Designing an antibody Fv against a RelE/ParE family toxin

The starting design is an antibody Fv that sits mainly on a helical face of its target, a type II toxin-antitoxin system RelE/ParE family toxin from a Verrucomicrobiae bacterium. Nothing here has been made or assayed; all structures and outcomes are computed.

Target: MSFKVEFLAGAAGDLLSIYREISDFLDAHAEAFSTRLDRRLSQLSRFPELGPPFSERFRRLVLGKFPYAIFYSISGDRIFIHGIFQLQINPLLIKTRLKS

Starting design: VH: QVQLQQPGAELVKPGASVKLSCKASGYTFTSYILNWVKQRPGQGLEWIGNILHRFGITHYNEKFKNKATLTVDTSSSTAYMQLSSLTSDDSAVYYCANDPKQLEYWGQGTLVTVSA VL: DIVMTQAAPSVPVTPGESVSISCRSSKSVLLINGKDQLYWFLQRPGQSPQLLIYRGSSRASGVPDRFSGSGSGTAFTLRISRVEAEDVGVYYCLQILGDLQTFGAGTKLELK

Predicted complex (target, then binder):
Amino acid sequence: MSFKVEFLAGAAGDLLSIYREISDFLDAHAEAFSTRLDRRLSQLSRFPELGPPFSERFRRLVLGKFPYAIFYSISGDRIFIHGIFQLQINPLLIKTRLKS
Amino acid sequence: QVQLQQPGAELVKPGASVKLSCKASGYTFTSYILNWVKQRPGQGLEWIGNILHRFGITHYNEKFKNKATLTVDTSSSTAYMQLSSLTSDDSAVYYCANDPKQLEYWGQGTLVTVSA
Amino acid sequence: DIVMTQAAPSVPVTPGESVSISCRSSKSVLLINGKDQLYWFLQRPGQSPQLLIYRGSSRASGVPDRFSGSGSGTAFTLRISRVEAEDVGVYYCLQILGDLQTFGAGTKLELK
Repeated sequence: MSFKVEFLAGAAGDLLSIYREISDFLDAHAEAFSTRLDRRLSQLSRFPELGPPFSERFRRLVLGKFPYAIFYSISGDRIFIHGIFQLQINPLLIKTRLKS
Repeated sequence: QVQLQQPGAELVKPGASVKLSCKASGYTFTSYILNWVKQRPGQGLEWIGNILHRFGITHYNEKFKNKATLTVDTSSSTAYMQLSSLTSDDSAVYYCANDPKQLEYWGQGTLVTVSA
Repeated sequence: DIVMTQAAPSVPVTPGESVSISCRSSKSVLLINGKDQLYWFLQRPGQSPQLLIYRGSSRASGVPDRFSGSGSGTAFTLRISRVEAEDVGVYYCLQILGDLQTFGAGTKLELK
């Protein structure tokens, strides 16, 4: 069974901000990040509970190789990406962002 | 070198549609954000929307969601913006541009003139 | 829906003077990671816009150090020291917080 993965507006904005930060280094880093993100999203599509619970509604999946995690929810046969944040960001700030 | 190439001008009749092109070269443009911006003569810049093709992400300014449609042809490295139901208010220069700080390139703009 | 306000539609200036151009946002443009998503552009007559300042205060490549940006959150200033003739044009601020982007209305810098 394959789940449909969708970016919510906040997560799409997070992704754009990450590309802006990574582009300060090299284009190869942006492409490597995209490839890693693609792989993790493909894994989520097949294994929606791959990320451990972060809160009652949200799960957290670390990207690996890059210091970011995906924050998502599952509804029916769909996965909604709510945010993408650096691992060192205060979890309370993340919980506040995900409530909105 | 990075380039965004746009045709210089388009003359169209009211009520018609036009499909504006933006041909990218020198980079893997589907992995970068591409923006579209409107500027009427003597007026300021208005953001229309953007596209990040690799992840299927498009965003539109609410003002343009029923006017503009953003697409990409990956085989020709060309982005398109279709403008529908043209009126004189649509007469403007339209730019395609990379996102600031990713790549800092702007097309030269296409002057669209809607004339009866 | 973030509104960007540049209160002055034009600023007359004599070459050699310094000027400041303000931009205010209706909501904070500061990301959760602590970086302001505020950008400044110059559009010279007959040209495409050119990036001057990114993330509130960082100069883009090739931009002279007489251009500086300051401020955070909701209030930002572009300062131009020792204005030159080639600085004539329209200055726009842009916010790109999240999935929406909004330009200010622009401030035209004119020689007296």

Binder residues are marked HC (heavy chain) or LC (light chain) and numbered sequentially along each chain; unmarked residues belong to the target. CDR-H2 lies against a hydrophobic patch around Leu15, Tyr19 and Leu37, beside the acidic Glu31 and Asp38. CDR-H3 and the light chain meet Arg20, Glu21 and Asp24. Each variant is built on the parent sequence, meaning the best design so far.

1. Against the target, HC R54Y, HC D99G and LC R55I make for a far worse predicted binder. In the parent, HC Arg54 forms salt bridges with Glu31 and Asp38, HC Asp99 with Arg20, and LC Arg55 with Asp24. The variant has no reliable pose. Removing these complementary charges is a plausible cause, though their shares cannot be separated.

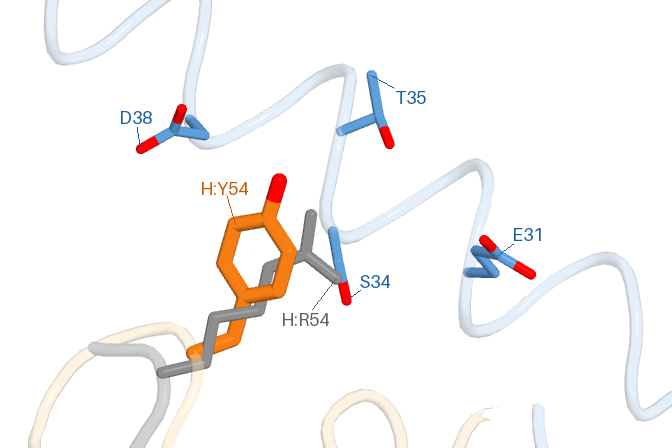
HC R54Y with target Glu31, Ser34, Thr35 and Asp38; in close-ups the old side chain is gray, the new one orange and the target's residues blue. Here and below, any dashes link polar atoms that lie close in one sampled model; a bond that most other predictions lack is treated as absent in the text.

2. Following HC F55N, the target is expected to be bound far worse than by the parent sequence. HC Phe55, in CDR-H2, rests against Leu15, Tyr19, Ser34, Leu37, Asp38 and Leu41. With asparagine, the complex cannot be modelled with confidence. A small polar amide is presumably a poor replacement for a ring covering so much hydrophobic surface.

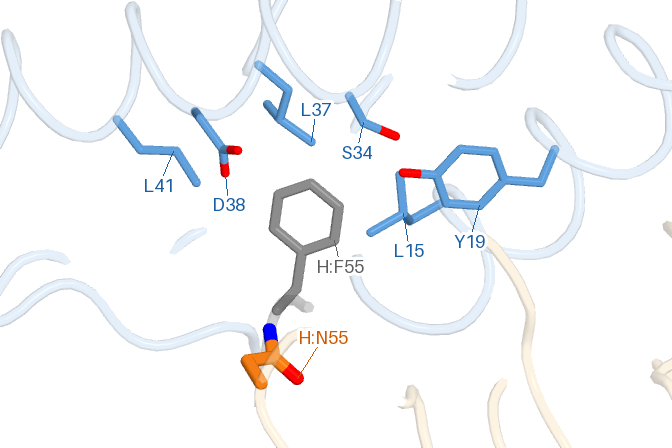
HC F55N, with the variant laid onto the parent's pose, beside target Leu15, Tyr19, Leu37 and Leu41.

3. With HC Y32R, HC P100K and HC K101D, predicted binding is essentially unaffected. In CDR-H1, HC Arg32 turns the tyrosine's hydrogen bond to Asp27 into a salt bridge and also engages Ser23. In CDR-H3, HC Asp101 gives up the lysine's salt bridge to Asp24, while HC Lys100, like the proline, only grazes the target. Gain and loss may cancel, and the parent stays.

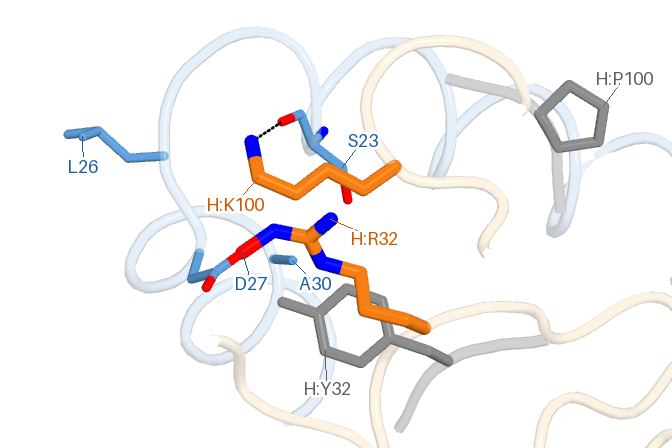
HC Y32R and HC P100K near target Ser23, Leu26, Asp27 and Ala30.

4. HC L52G, HC R54H and LC I32T yield a much poorer binder in the prediction. HC Leu52 normally covers Leu15 and Tyr19, and LC Ile32 touches Phe85, Ile89 and Leu93. No dependable pose emerges. Glycine and threonine offer less nonpolar surface, and histidine is shorter than arginine and mostly neutral, so any of them could be responsible.

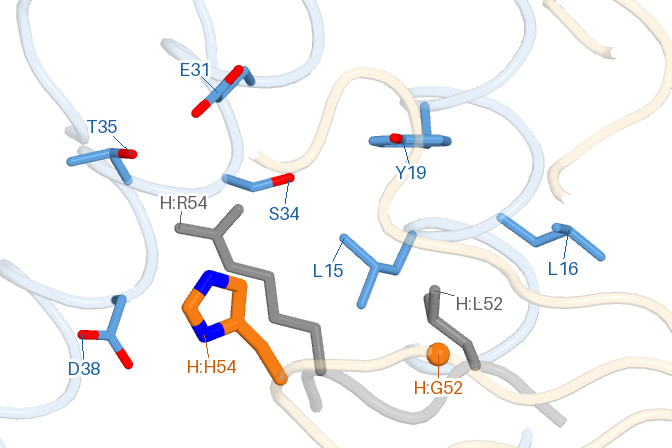
HC R54H and HC L52G with target Leu15, Tyr19, Glu31 and Asp38.

5. After LC Q101Y, the target is predicted to be held less well than by the parent. The glutamine, in CDR-L3, hardly reaches Arg20. The tyrosine hydrogen-bonds to it, and HC Leu52 gains contact with Leu16. These contacts do not explain the decline, and they show that an added hydrogen bond need not help.

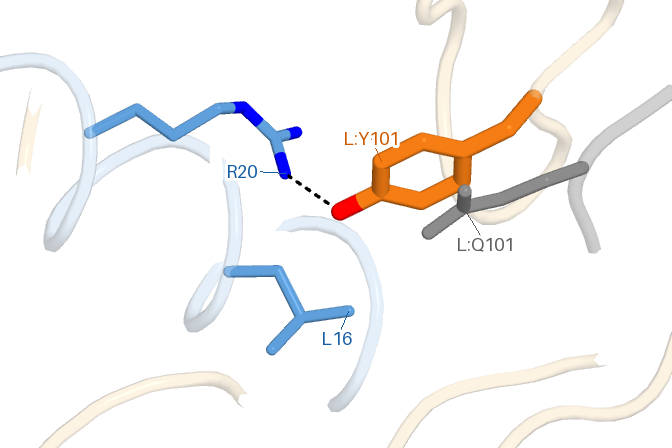
LC Q101Y beside target Leu16 and Arg20.

6. As for HC K101R, LC G98P and LC Q101S, computed binding improves. HC Arg101 keeps the salt bridge to Asp24 and also leans on Arg20. LC Pro98 meets Gly13, where the glycine had no lasting contact, and may stiffen CDR-L3. LC Ser101 stays clear of the target. No single substitution can be credited, and all three enter the parent sequence.

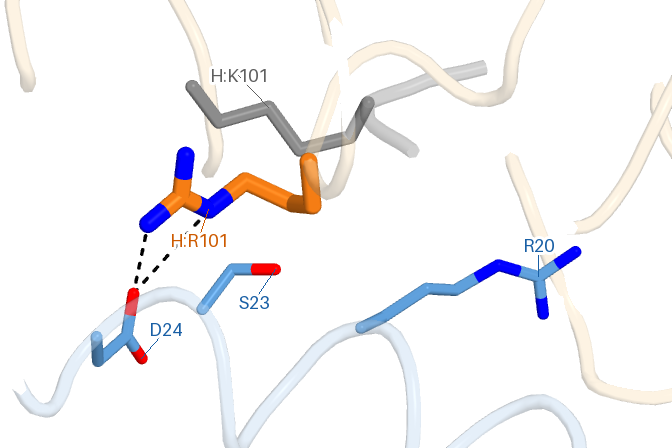
HC K101R with target Arg20, Ser23 and Asp24.

7. Against the target, HC L52F, HC D99E and LC L100T make for a better modelled binder. HC Phe52 lies on Leu15 and Tyr19, where the leucine lay on Leu16 and Tyr19. HC Glu99 preserves the salt bridge to Arg20, and LC position 100 remains out of steady contact. HC Ser31, HC Ile33 and HC Pro100 all newly engage Tyr19, while HC Arg101 leaves Arg20 and Asp24. A closer fit around Tyr19 may explain the gain. All three substitutions are carried forward.

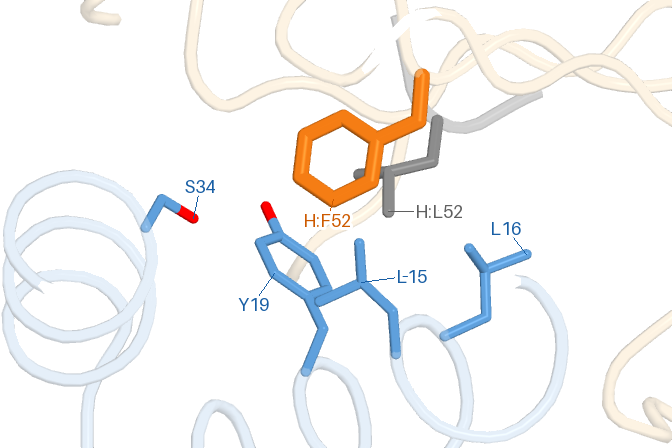
HC L52F with target Leu15, Leu16, Tyr19 and Ser34.

8. Following HC R101K, the target is expected to be bound about as well as by the parent. The arginine, by now salt-bridged to Asp27, gives way to a lysine that only brushes Ser23, Asp24 and Asp27. That bridge therefore seems to contribute little. The parent keeps its arginine.

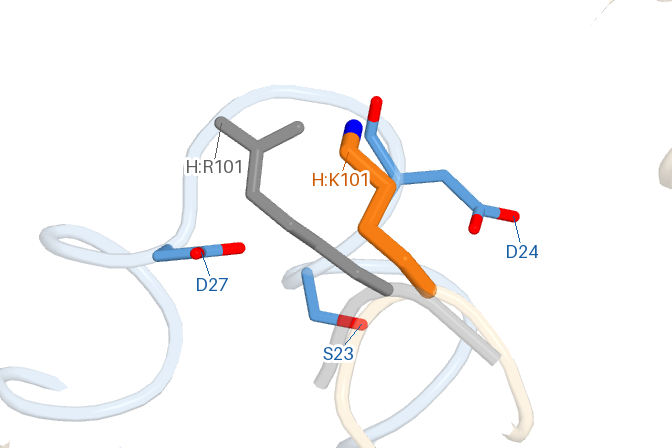
HC R101K near target Ser23, Asp24 and Asp27.

9. With HC T28Y, predicted binding improves. The threonine, in CDR-H1, scarcely reaches Glu31, whereas the tyrosine lies across Asp27, Ala28 and Glu31. CDR-H3 also gains contacts with Tyr19, Phe25 and Ala30. The larger ring probably helps by covering helix surface that threonine cannot reach. This variant becomes the parent sequence.

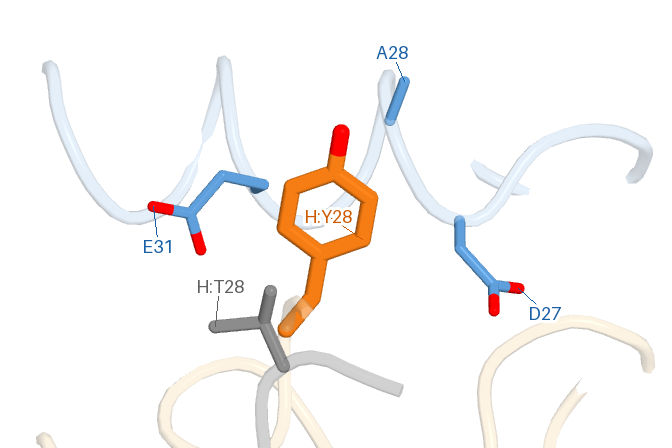
HC T28Y with target Asp27, Ala28 and Glu31.

10. HC T30K, LC N33F and LC P98Q produce a far weaker predicted binder. HC Lys30 loses the threonine's faint touch on Glu31. LC Phe33 contacts Gln86 and Ile89, where the asparagine skimmed Glu21. LC Gln98 stays on Gly13 and adds a backbone hydrogen bond to Arg20. However, HC Glu99 loses its backbone hydrogen bond to Tyr19, and HC Pro100 leaves Ser23 and Asp27. The loosening of CDR-H3 may outweigh the light-chain gains.

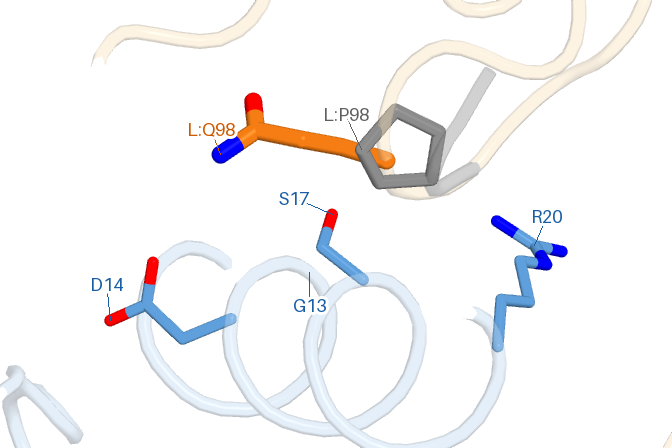
LC P98Q near target Gly13, Asp14, Ser17 and Arg20.

11. After HC Y28W, HC R54G and HC Q102F, the target is expected to be held far less well than by the parent. HC Trp28 keeps none of the tyrosine's contacts, HC Gly54 cannot pair with Glu31 or Asp38, and HC Phe102 replaces a hydrogen bond to Asp24 with simple contact. HC Ser31 also loses its hydrogen bond to Glu31. Leaving these acidic residues without their partners is probably costly.

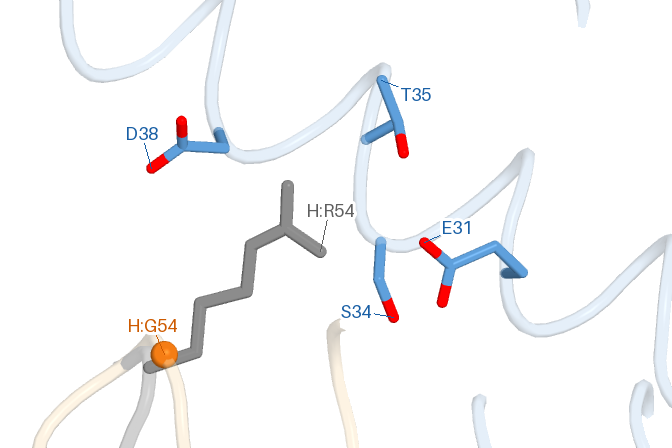
HC R54G with target Glu31, Ser34, Thr35 and Asp38.

12. As for HC F52Y, HC I57V and HC Q102D, computed binding suffers badly. The parent has HC Phe52 on Leu15 and Tyr19, HC Ile57 on Phe7, Ala12 and Leu16, and HC Gln102 bonded to Asp24. The variant has no trustworthy pose. A hydroxyl in the hydrophobic patch, a shorter aliphatic side chain and a negative charge near Asp24 are all possible causes.

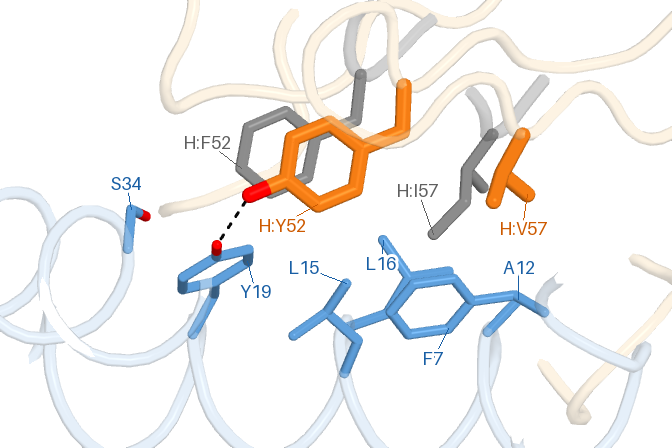
HC F52Y and HC I57V with target Phe7, Ala12, Leu15, Leu16 and Tyr19.

13. Against the target, HC I33L, HC P100L and HC Q102R make for a far worse predicted binder. HC Arg102 turns the glutamine's hydrogen bond to Asp24 into a salt bridge. Yet HC Leu33 keeps Leu16 and loses Tyr19, while HC Leu100 retains only Asp27 of the proline's contacts with Tyr19, Ser23, Asp27 and Ala30. The new charge pair apparently cannot compensate for the poorer fit around Tyr19.

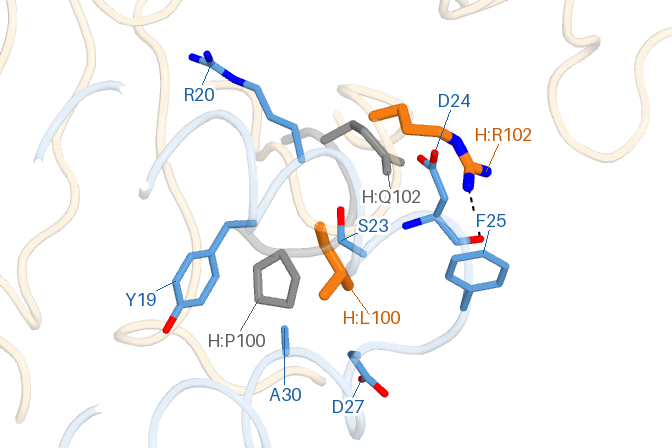
HC P100L and HC Q102R with target Tyr19, Ser23, Asp24, Asp27 and Ala30.

14. Following HC S31G, HC F52W and LC K35R, the target is predicted to be bound worse than by the parent. HC Gly31 loses the serine's hydrogen bonds to Tyr19 and Glu31. HC Trp52 adds Leu16 to the phenylalanine's contacts, but HC Ile57 loses that residue, and HC Tyr28 slips off Asp27 and Ala28. LC position 35 stays marginal. A less settled CDR-H1 may underlie the decline.

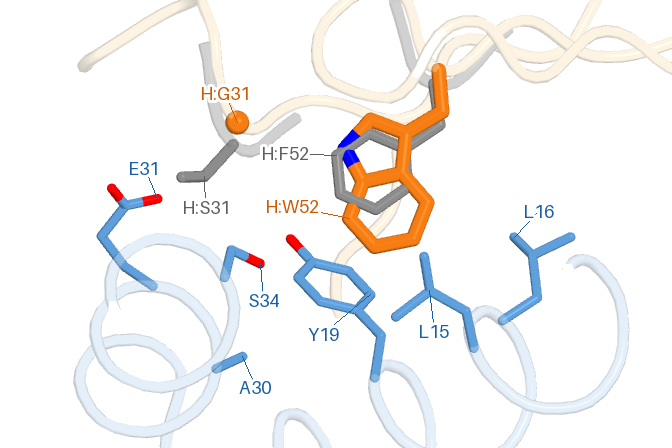
HC F52W and HC S31G with target Leu15, Leu16, Tyr19 and Glu31.

15. With HC Y32N, HC F55Q and LC I96V, modelled binding suffers greatly. HC Gln55 still touches Phe7, Leu15 and Leu37 and hydrogen-bonds to Asp38, but lacks the ring's contacts with Ser34 and Leu41. LC Val96 largely withdraws from Arg20, and HC Asn32 loses the tyrosine's light touch on Tyr19 and Asp27. Variant 2 suggests that losing the phenylalanine is a major cause.

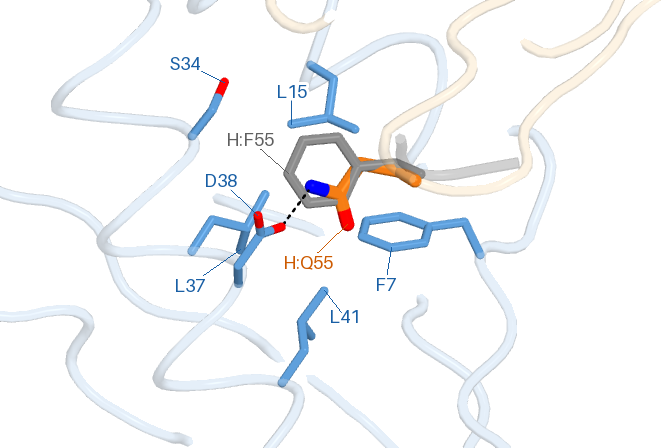
HC F55Q with target Phe7, Leu15, Leu37, Asp38 and Leu41.

The best design is variant 9, predicted to bind far better than the start, with a confidently modelled interface. It carries HC T28Y, HC L52F, HC D99E, HC K101R, LC G98P, LC L100T and LC Q101S.

Final design: VH: QVQLQQPGAELVKPGASVKLSCKASGYYFTSYILNWVKQRPGQGLEWIGNIFHRFGITHYNEKFKNKATLTVDTSSSTAYMQLSSLTSDDSAVYYCANEPRQLEYWGQGTLVTVSA VL: DIVMTQAAPSVPVTPGESVSISCRSSKSVLLINGKDQLYWFLQRPGQSPQLLIYRGSSRASGVPDRFSGSGSGTAFTLRISRVEAEDVGVYYCLQILPDTSTFGAGTKLELK

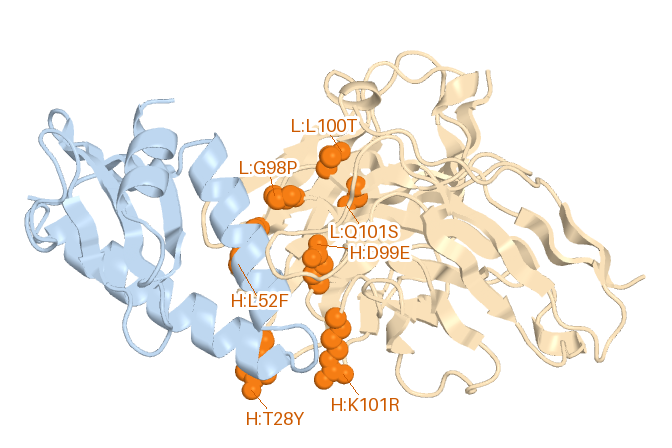
The whole final complex, with the target pale blue, the binder pale orange and side chains that differ from the start as orange spheres.

The predictions favor a hydrophobic core ringed by matched polar groups. Single substitutions give the clearest evidence, supporting phenylalanine at HC 55 on the patch around Leu15, Leu37 and Leu41, and tyrosine at HC 28 across Asp27, Ala28 and Glu31. Combined substitutions suggest keeping HC Ile33, HC Phe52 and HC Pro100 around Tyr19, with HC Ile57 toward Phe7 and LC Pro98 on Gly13.

Among polar contacts, the models favor arginine at HC 54 for Glu31 and Asp38, serine at HC 31 for Glu31, an acid at HC 99 for Arg20, and HC Gln102 and LC Arg55 for Asp24, although none is tested alone. HC 101 accepts arginine or lysine. The predictions argue against polar amides at HC 55, tyrosine at LC 101, leaving the target's acidic residues unpaired, and adding peripheral contacts at the expense of the fit around Tyr19.